A tyrosine on a strand stands out at this site: it offers a broad aromatic face in a neighborhood otherwise crowded with charged side chains. It belongs to a DNA-binding MarR family transcriptional regulator from Eubacteriales, and the binder is a nanobody. Every structure here, and every gain, loss or tie, is a computed estimate and not a measurement.

Target sequence: MTVAQFGVLEILYHKGDLRICDIIERTLSTGGNMTVVIDNLEKEGLVGRYSDPNDRRASLISITEKGKKLVEEIFPKHVENISEIFDVLSSEEKQSLIKLLKKVSGVEI

Starting nanobody: QVQLQESGGGLVQAGGSLRLSCAASGSIADYIEATWYRQAPGKQREWVATMDRSGTLYYASSVEGRFTLSRDNAKNTVYLQMNSLKPEDTAVYYCNLLQKKGRYWGQGTQVTVSS

A model of the two together, with the target as the first chain:
């Protein structure tokens, strides 16, 4: 899975169903083939695409349950691993770093 | 446009069983996902179980081993068999169907589990 693919899954995980333009705006992917990224995620069953009820020319992209499980498997390990690497930090400093990393990755519920 | 109708809810004692049905007004053969959610009073909607387009079944940890998803394409119906019910399973249960043409919700069926 590429960084771009994970970024799309993470945004959809936290924000719900979005149009492609909203996904582009919320990710840090530059010059990306966002349509290709989303098409590949759809082929893998990690997202679904359906007609926007408010604009039938547009589609909404929705993370599937398979996609959610993938985000949940990767994100907790990633956060935990970063915390272990910075064991030289105090508990307060580690919690501050974790909050910042969660904010950057879009994990806030 | 597909309409969904949940049924099979009711009052049951702890340890009992219910089978919820989600009947669709059109074909469910081309779904992306079929999902049950529940919402207890004063709480946010909670994911319960999903069947994906490949037939793979996913369950929330709180219900795994007790609840079973199935479907009947001929009847355009998705089922949630709920066994070993607990008071914390008390909620309104909602069916959601995701297809290329749209995302559809039922109006919900109340499940109440008494101790």

The tyrosine is the target's Tyr50. Around it lie Asp17, Gly48 and Ser62, with Glu42 on one helix and Glu65, Lys66 and Lys69 on another. In the starting model, the binder's CDR3 covers Tyr50 with Leu98 and Arg103, while CDR1 and CDR2 lean toward the two helices.

Trial 1 combines Arg53Glu in CDR2 with Leu98Glu in CDR3. In the starting design, the side chain of Arg53 hydrogen-bonds to the backbone of the target's Glu42, and Leu98 packs against Tyr50. With Arg53Glu and Leu98Glu, the association of this binder with the target is predicted to deteriorate badly, and the start remains the current lead. The model finds no dependable placement for either new side chain. A likely reason is charge: one glutamate arrives near the target's own Glu42, and the other replaces a greasy side chain at Tyr50.

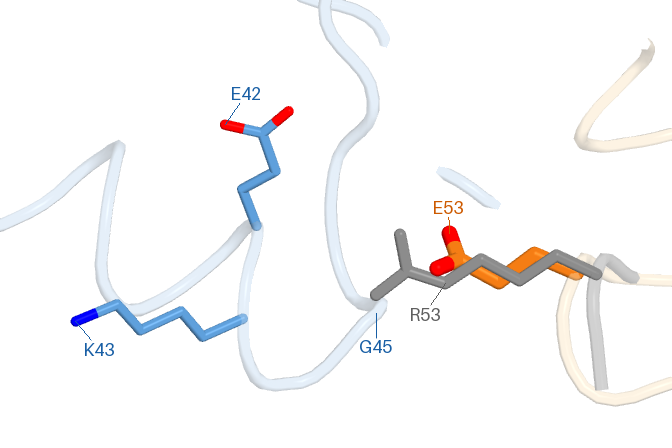
Close-up of the binder's Arg53Glu, laid onto the earlier design's pose, near the target's Glu42, Lys43 and Gly45, with the old side chain gray, the new one orange and the target blue. Here and below, any dashes link polar atoms that lie close in one sampled model; the text follows the consensus of the predictions, so the two can differ.

Trial 2 takes position 53 alone, with Arg53Tyr. The arginine being replaced is the one that bonds to the backbone of Glu42. Arg53Tyr, applied to this binder, is predicted to yield a looser binder of the target, so the current lead stands. Tyr53 rests on the target's Gly45 instead. Elsewhere, the binder's Tyr37 gains a hydrogen bond to Glu65, but the binder's Glu33 now sits close to that same acidic residue. The aromatic packing probably does not repay the lost polar contact at Glu42.

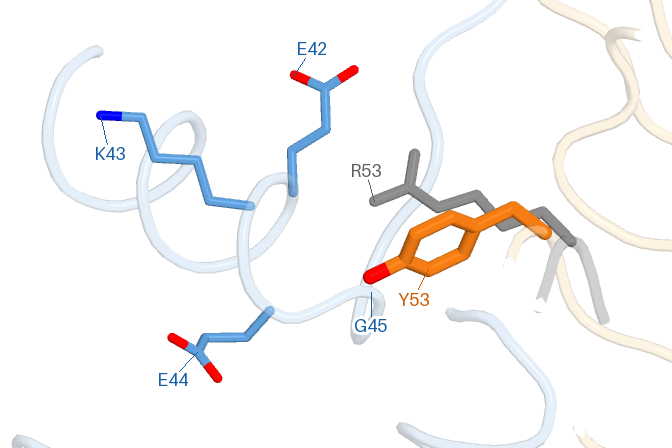
Close-up of the binder's Arg53Tyr beside the target's Glu42, Lys43, Glu44 and Gly45.

Trial 3 pairs Tyr58His in CDR2 with Lys100Glu in CDR3. Tyr58 packs on the target's Glu65, Lys66 and Lys69; Lys100 pairs with Ser51 backbone to backbone, without using its side chain. Tyr58His and Lys100Glu vs. the current lead: much weaker, by prediction. The lead is unchanged. Neither new residue settles into a readable contact. Histidine is smaller than tyrosine and glutamate reverses a charge, so either could be at fault, and the pair does not say which.

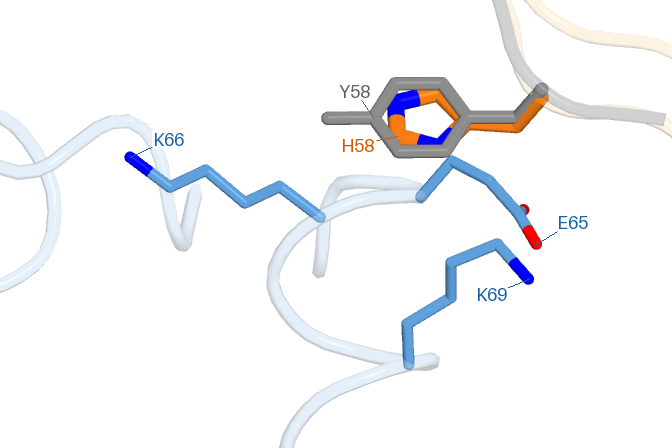
Close-up of the binder's Tyr58His, laid onto the earlier design's pose, near the target's Glu65, Lys66 and Lys69.

Trial 4 is a single conservative change in CDR3, Arg103Lys. Arg103 forms a salt bridge with the target's Asp17, packs on Tyr50 and hydrogen-bonds to Ser62. Assessed with Arg103Lys, the binder is predicted to outperform the current lead, and it becomes the new one. Lys103 keeps all three contacts, as its positive charge would allow. Tyr37 gains a hydrogen bond to Glu65, while Tyr58 loses its packing on Lys69. The Tyr37 bond may help, but the contacts do not fully explain the gain.

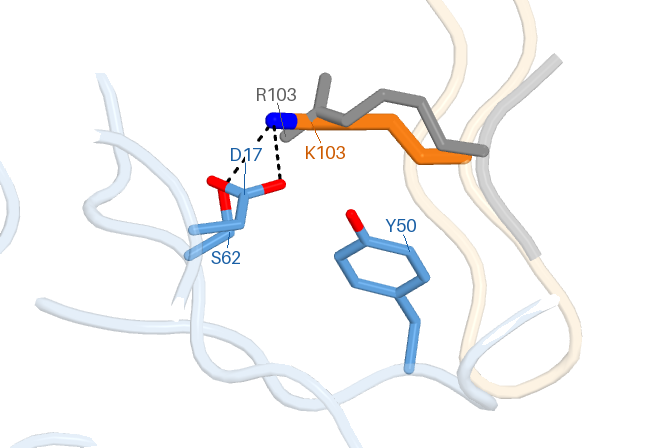
Close-up of the binder's Arg103Lys with the target's Asp17, Tyr50 and Ser62.

Trial 5 brings two CDR2 changes, Thr50Phe and Arg53Asn. Thr50 packs on the target's Glu65; in this lead's model, Arg53 holds no steady contact. With Thr50Phe and Arg53Asn applied, binding to the target is presumably much reduced, and the current lead stays. The new side chains have no reliable position in the model. Asparagine is shorter than arginine and uncharged, which may matter, but the contacts do not settle which change does the harm.

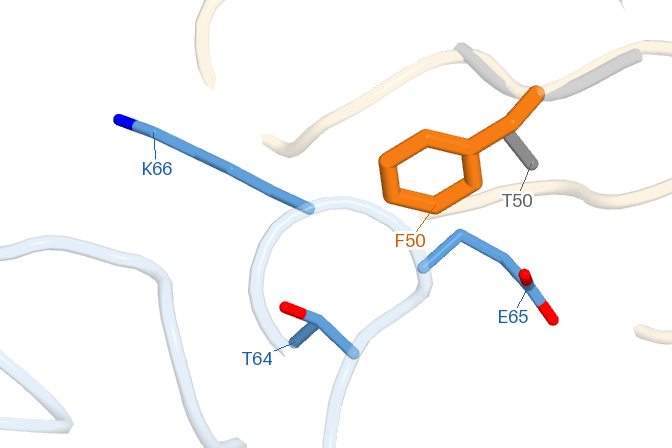
Close-up of the binder's Thr50Phe, laid onto the earlier design's pose, near the target's Thr64, Glu65 and Lys66.

Trial 6 tries Thr50Phe again, this time with Leu98Phe in CDR3. Thr50 still packs on Glu65, and Leu98 on Tyr50. Now, when it comes to Thr50Phe with Leu98Phe, binding to the target is predicted to get better, and the pair is carried forward. Phe50 reaches Lys66 as well as Glu65. Phe98 spreads over Gly48, Tyr50, Ser62 and Thr64. Nearby, the binder's Asp52 forms a salt bridge with Lys66, and Glu33 bonds to that lysine's backbone. Larger aromatic surfaces plausibly account for the gain, though the two changes cannot be credited separately.

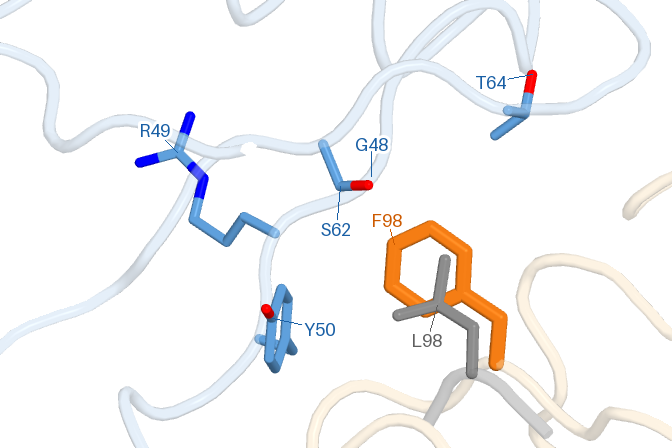
Close-up of the binder's Leu98Phe among the target's Gly48, Arg49, Tyr50, Ser62 and Thr64.

Trial 7 swaps two CDR3 lysines for arginines, Lys100Arg and Lys103Arg. Lys100 holds its backbone pairing with Ser51, and Lys103 its contacts with Asp17, Tyr50 and Ser62. With Lys100Arg and Lys103Arg, the association of this binder with the target is expected to deteriorate severely; the lead is kept. No trustworthy contacts emerge for either arginine. Both changes preserve charge, so charge alone does not explain the drop, and the starting design already carried an arginine at 103.

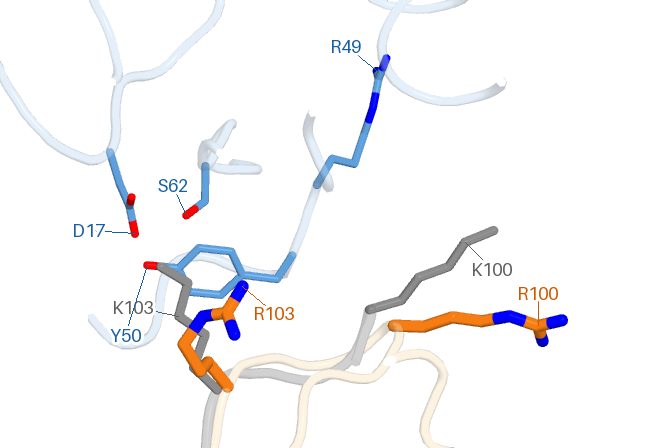
Close-up of the binder's Lys103Arg and Lys100Arg, laid onto the earlier design's pose, near the target's Asp17, Arg49, Tyr50 and Ser62.

Trial 8 changes two residues with little direct role: Ala34Leu in CDR1 and Gln99Thr in CDR3. Ala34 has no steady contact with the target, and Gln99 only grazes Arg49 and Tyr50. Ala34Leu with Gln99Thr, applied to this binder, is predicted to yield a tighter binder of the target, and both changes enter the current lead. Leu34 still touches nothing on the target, and Thr99 grazes the same two residues. The contacts give no reason for the gain; an effect within the nanobody itself is possible.

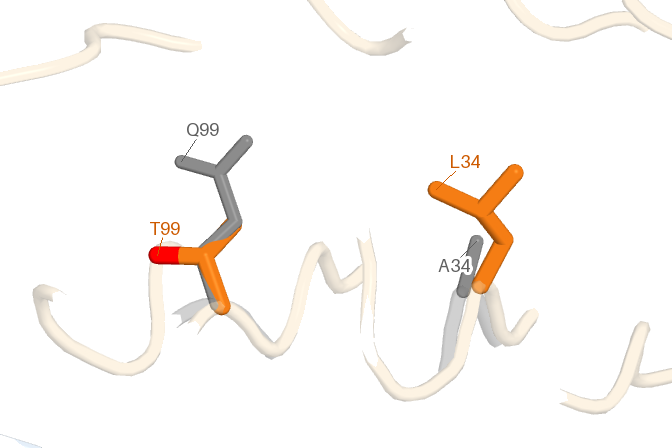
Close-up of the binder's Gln99Thr and Ala34Leu, with no target residue close enough to be drawn.

Trial 9 joins Phe50Tyr in CDR2 to Gly102Pro in CDR3. Phe50 packs on Glu65 and Lys66, and Gly102 lies lightly against Tyr50. Phe50Tyr and Gly102Pro vs. the current lead: much weaker, as modelled. The lead does not move. The model cannot place the new residues with any assurance. Proline restricts a backbone that glycine leaves flexible, which may upset the loop, but the added hydroxyl on residue 50 is not cleared.

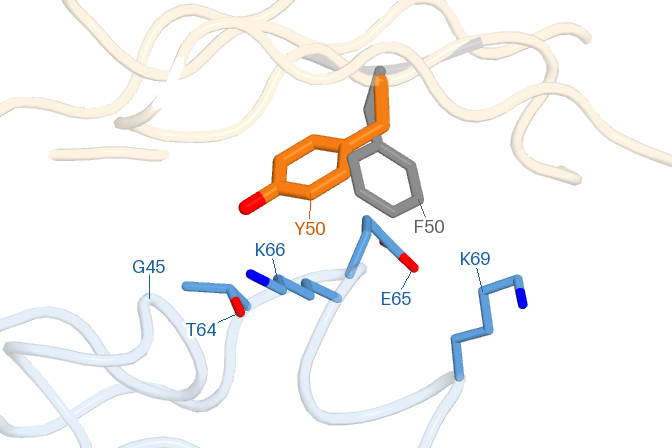
Close-up of the binder's Phe50Tyr, laid onto the earlier design's pose, near the target's Gly45, Thr64, Glu65, Lys66 and Lys69.

Trial 10 combines Ile32Glu in CDR1 with Arg53Ser in CDR2. Ile32 packs on the target's Gly48; Arg53 bonds to the backbone of Glu42 and packs on Gly45. Assessed with Ile32Glu and Arg53Ser, the binder is predicted to underperform the current lead, which is retained. Glu32 still packs on Gly48 but sits near the like-charged Glu42, and Ser53 hardly reaches its old partners. Lys100 gains a salt bridge with Glu42 and Tyr58 packs on Lys66, apparently too little to compensate for repulsion and a shortened side chain.

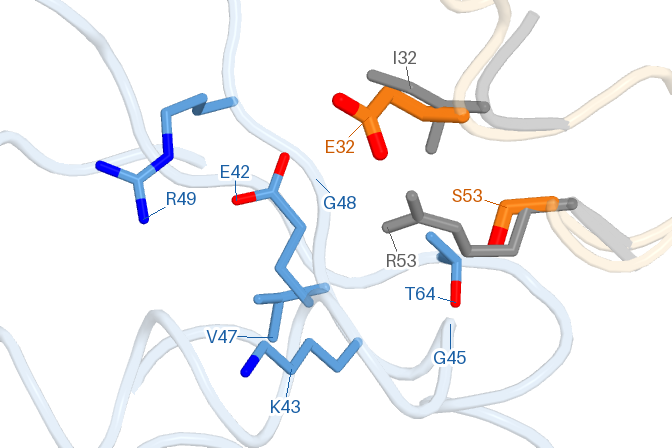
Close-up of the binder's Ile32Glu and Arg53Ser near the target's Glu42, Lys43, Gly45, Val47, Gly48, Arg49 and Thr64.

Trial 11 pairs Glu33Thr in CDR1 with Lys100Gln in CDR3. Glu33 packs on Thr64 and Glu65 and hydrogen-bonds to the backbone of Glu65 and Lys66; Lys100 keeps its backbone pairing with Ser51. With Glu33Thr and Lys100Gln applied, binding to the target is presumably greatly reduced, and the lead persists. Where the new side chains go remains unclear. Threonine is shorter than glutamate and may not span the same backbone contacts, though Lys100Gln could share the blame.

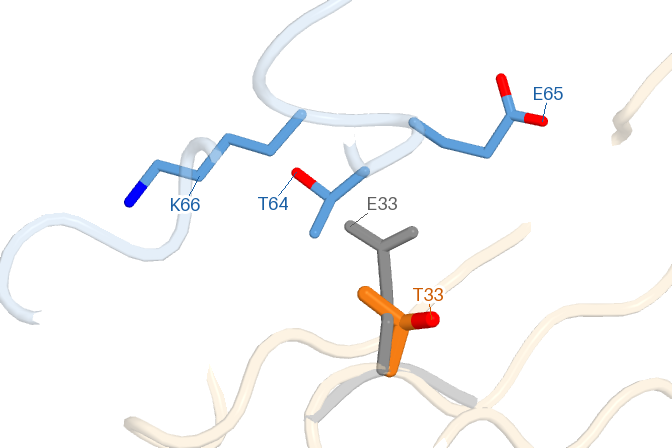
Close-up of the binder's Glu33Thr, laid onto the earlier design's pose, near the target's Thr64, Glu65 and Lys66.

Trial 12 is one CDR2 change, Tyr58Asn. In this lead, Tyr58 packs on the target's Lys69. Now, when it comes to Tyr58Asn, binding to the target is predicted to stay about where it was, and the current lead is kept. Asn58 hydrogen-bonds to Lys69, so a polar contact probably stands in for the lost packing.

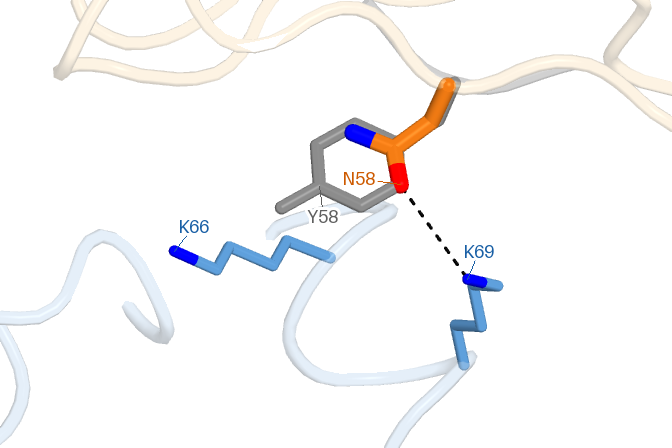
Close-up of the binder's Tyr58Asn near the target's Lys66 and Lys69.

Trial 13 makes two CDR3 changes, Phe98Leu and Lys103Tyr. Phe98 covers Gly48, Tyr50, Ser62 and Thr64, while Lys103 engages Asp17, Tyr50 and Ser62. With Phe98Leu and Lys103Tyr, the association of this binder with the target is predicted to deteriorate sharply, leaving the lead in place. The new contacts cannot be read with confidence. Tyrosine lacks the positive charge that pairs with Asp17, and leucine offers less surface than phenylalanine; both losses may count.

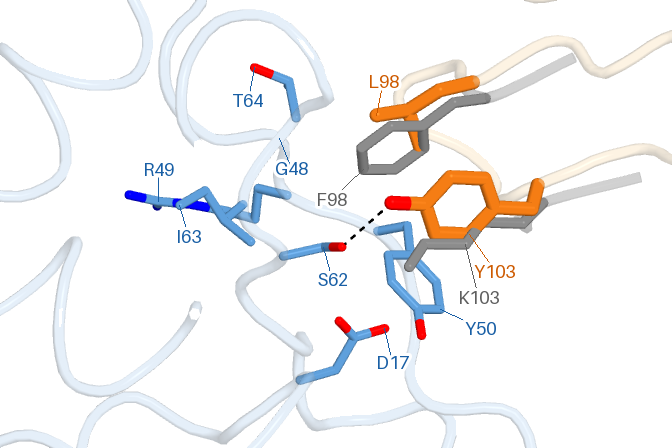
Close-up of the binder's Lys103Tyr and Phe98Leu near the target's Asp17, Gly48, Arg49, Tyr50, Ser62, Ile63 and Thr64.

Trial 14 changes Thr35Asp alone, in CDR1. Thr35 makes only slight contact with the target's Glu65. Thr35Asp, applied to this binder, is predicted to yield a far looser binder of the target, and the lead holds. Asp35 makes the same slight contact, while Asp52 loses its packing on Lys66. A new negative charge beside Glu65 is the likeliest problem.

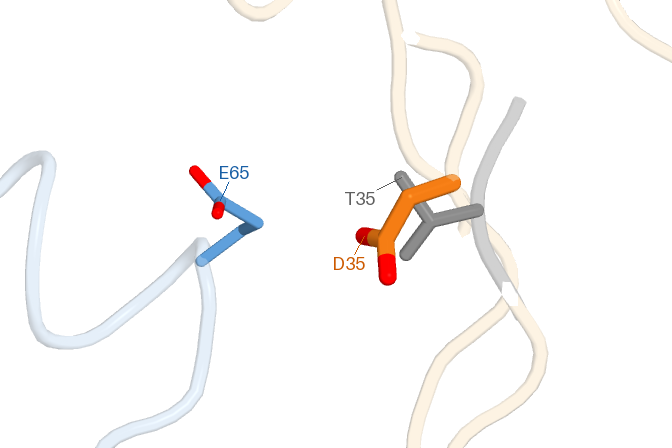
Close-up of the binder's Thr35Asp near the target's Glu65.

Trial 15 returns to position 53 with Arg53Phe, alongside Lys100Ala in CDR3. Arg53 bonds to the backbone of Glu42 and packs on Gly45; Lys100 pairs with the backbone of Ser51. Arg53Phe and Lys100Ala vs. the current lead: much weaker, by computed estimate. The lead is unaltered. Neither replacement has a dependable place in the model. A phenylalanine side chain cannot hydrogen-bond to Glu42's backbone, which may contribute, but the effect of Lys100Ala is not isolated.

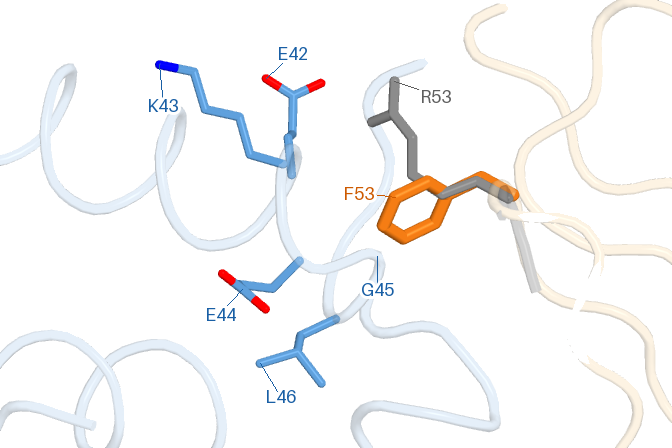
Close-up of the binder's Arg53Phe, laid onto the earlier design's pose, near the target's Glu42, Lys43, Glu44, Gly45 and Leu46.

Trial 16 restores the starting residues at two positions, Phe50Thr and Phe98Leu. Phe50 packs on Glu65 and Lys66, and Phe98 on Gly48, Tyr50, Ser62 and Thr64. Assessed with Phe50Thr and Phe98Leu, the binder is predicted to fall far short of the current lead, which stays. Thr50 keeps only Glu65, and Leu98 only Tyr50. The contacts of Asp52 with Lys66 vanish, as does Glu33's bond to that lysine's backbone. Reduced side-chain size probably drives the loss, again as a joint effect.

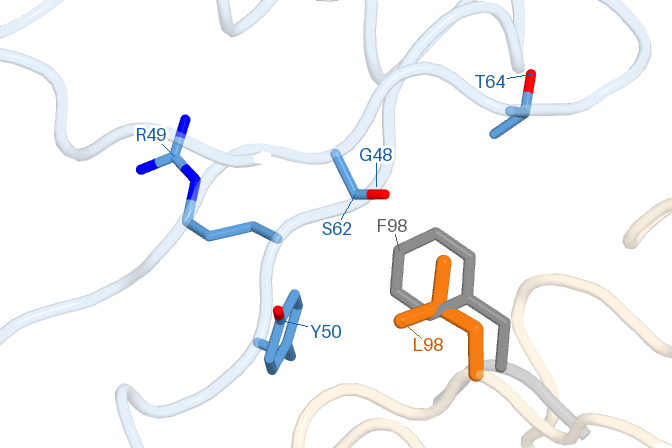
Close-up of the binder's Phe98Leu near the target's Gly48, Arg49, Tyr50, Ser62 and Thr64.

Trial 17 alters two lightly touching CDR3 residues, Thr99Asn and Gly102Val. Thr99 brushes Arg49 and Tyr50, and Gly102 brushes Tyr50. With Thr99Asn and Gly102Val applied, binding to the target is presumably much reduced, and the lead is not replaced. The model gives no clear view of either new side chain. Valine is bulkier than glycine and may crowd the loop, though Thr99Asn may also matter.

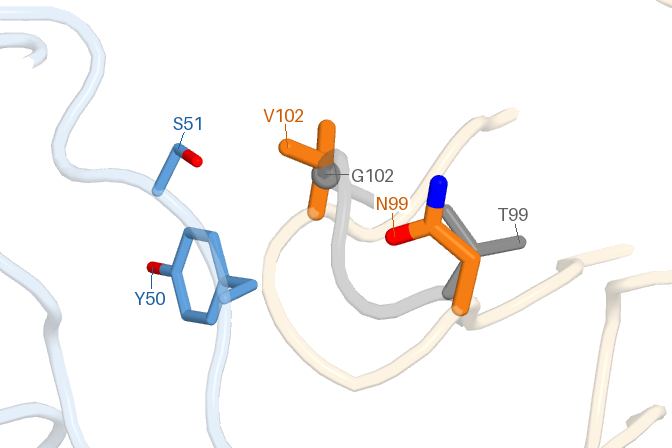
Close-up of the binder's Thr99Asn and Gly102Val, laid onto the earlier design's pose, near the target's Tyr50 and Ser51.

The best design overall is the one from trial 8, carrying Ala34Leu, Thr50Phe, Leu98Phe, Gln99Thr and Arg103Lys. It is predicted to bind far better than the start.

Final nanobody: QVQLQESGGGLVQAGGSLRLSCAASGSIADYIELTWYRQAPGKQREWVAFMDRSGTLYYASSVEGRFTLSRDNAKNTVYLQMNSLKPEDTAVYYCNLFTKKGKYWGQGTQVTVSS

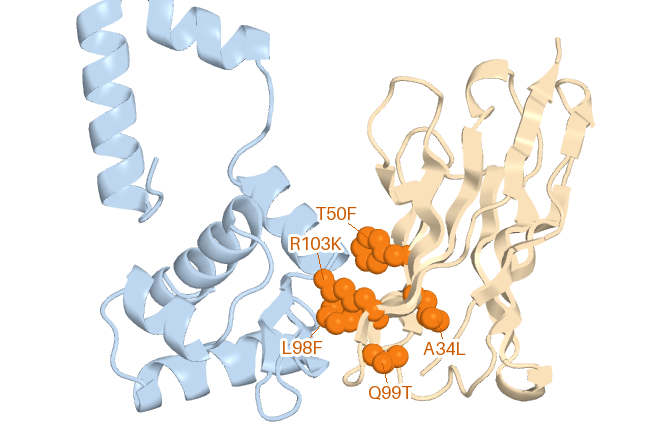
The whole final complex, with the target pale blue, the binder pale orange and the side chains that differ from the start shown as orange spheres.

The predictions favor a binder that lays aromatic surface over Tyr50 and places charge carefully around it. At positions 50 and 98, phenylalanines are favored as a pair; undoing both costs a great deal, but neither is tested alone. Position 103 calls for a positive charge facing Asp17, with lysine preferred over arginine in the one direct comparison. Arginine suits position 53, where every replacement comes out worse, though only tyrosine is tried there by itself. Glutamate at 33 and aspartate at 52 serve the Lys66 side of the site, but 33 is tested only in a pair and 52 not at all. Position 58 is more forgiving: tyrosine and asparagine score alike against Lys69.

Added acid near Glu42 or Glu65 is best avoided, most clearly at position 35. Changes at Lys100 and Gly102 always accompany large predicted losses, yet always alongside another change, so leaving both alone is a precaution and not a proven rule. The gain from Ala34Leu with Gln99Thr is worth keeping, even though the contacts do not explain it.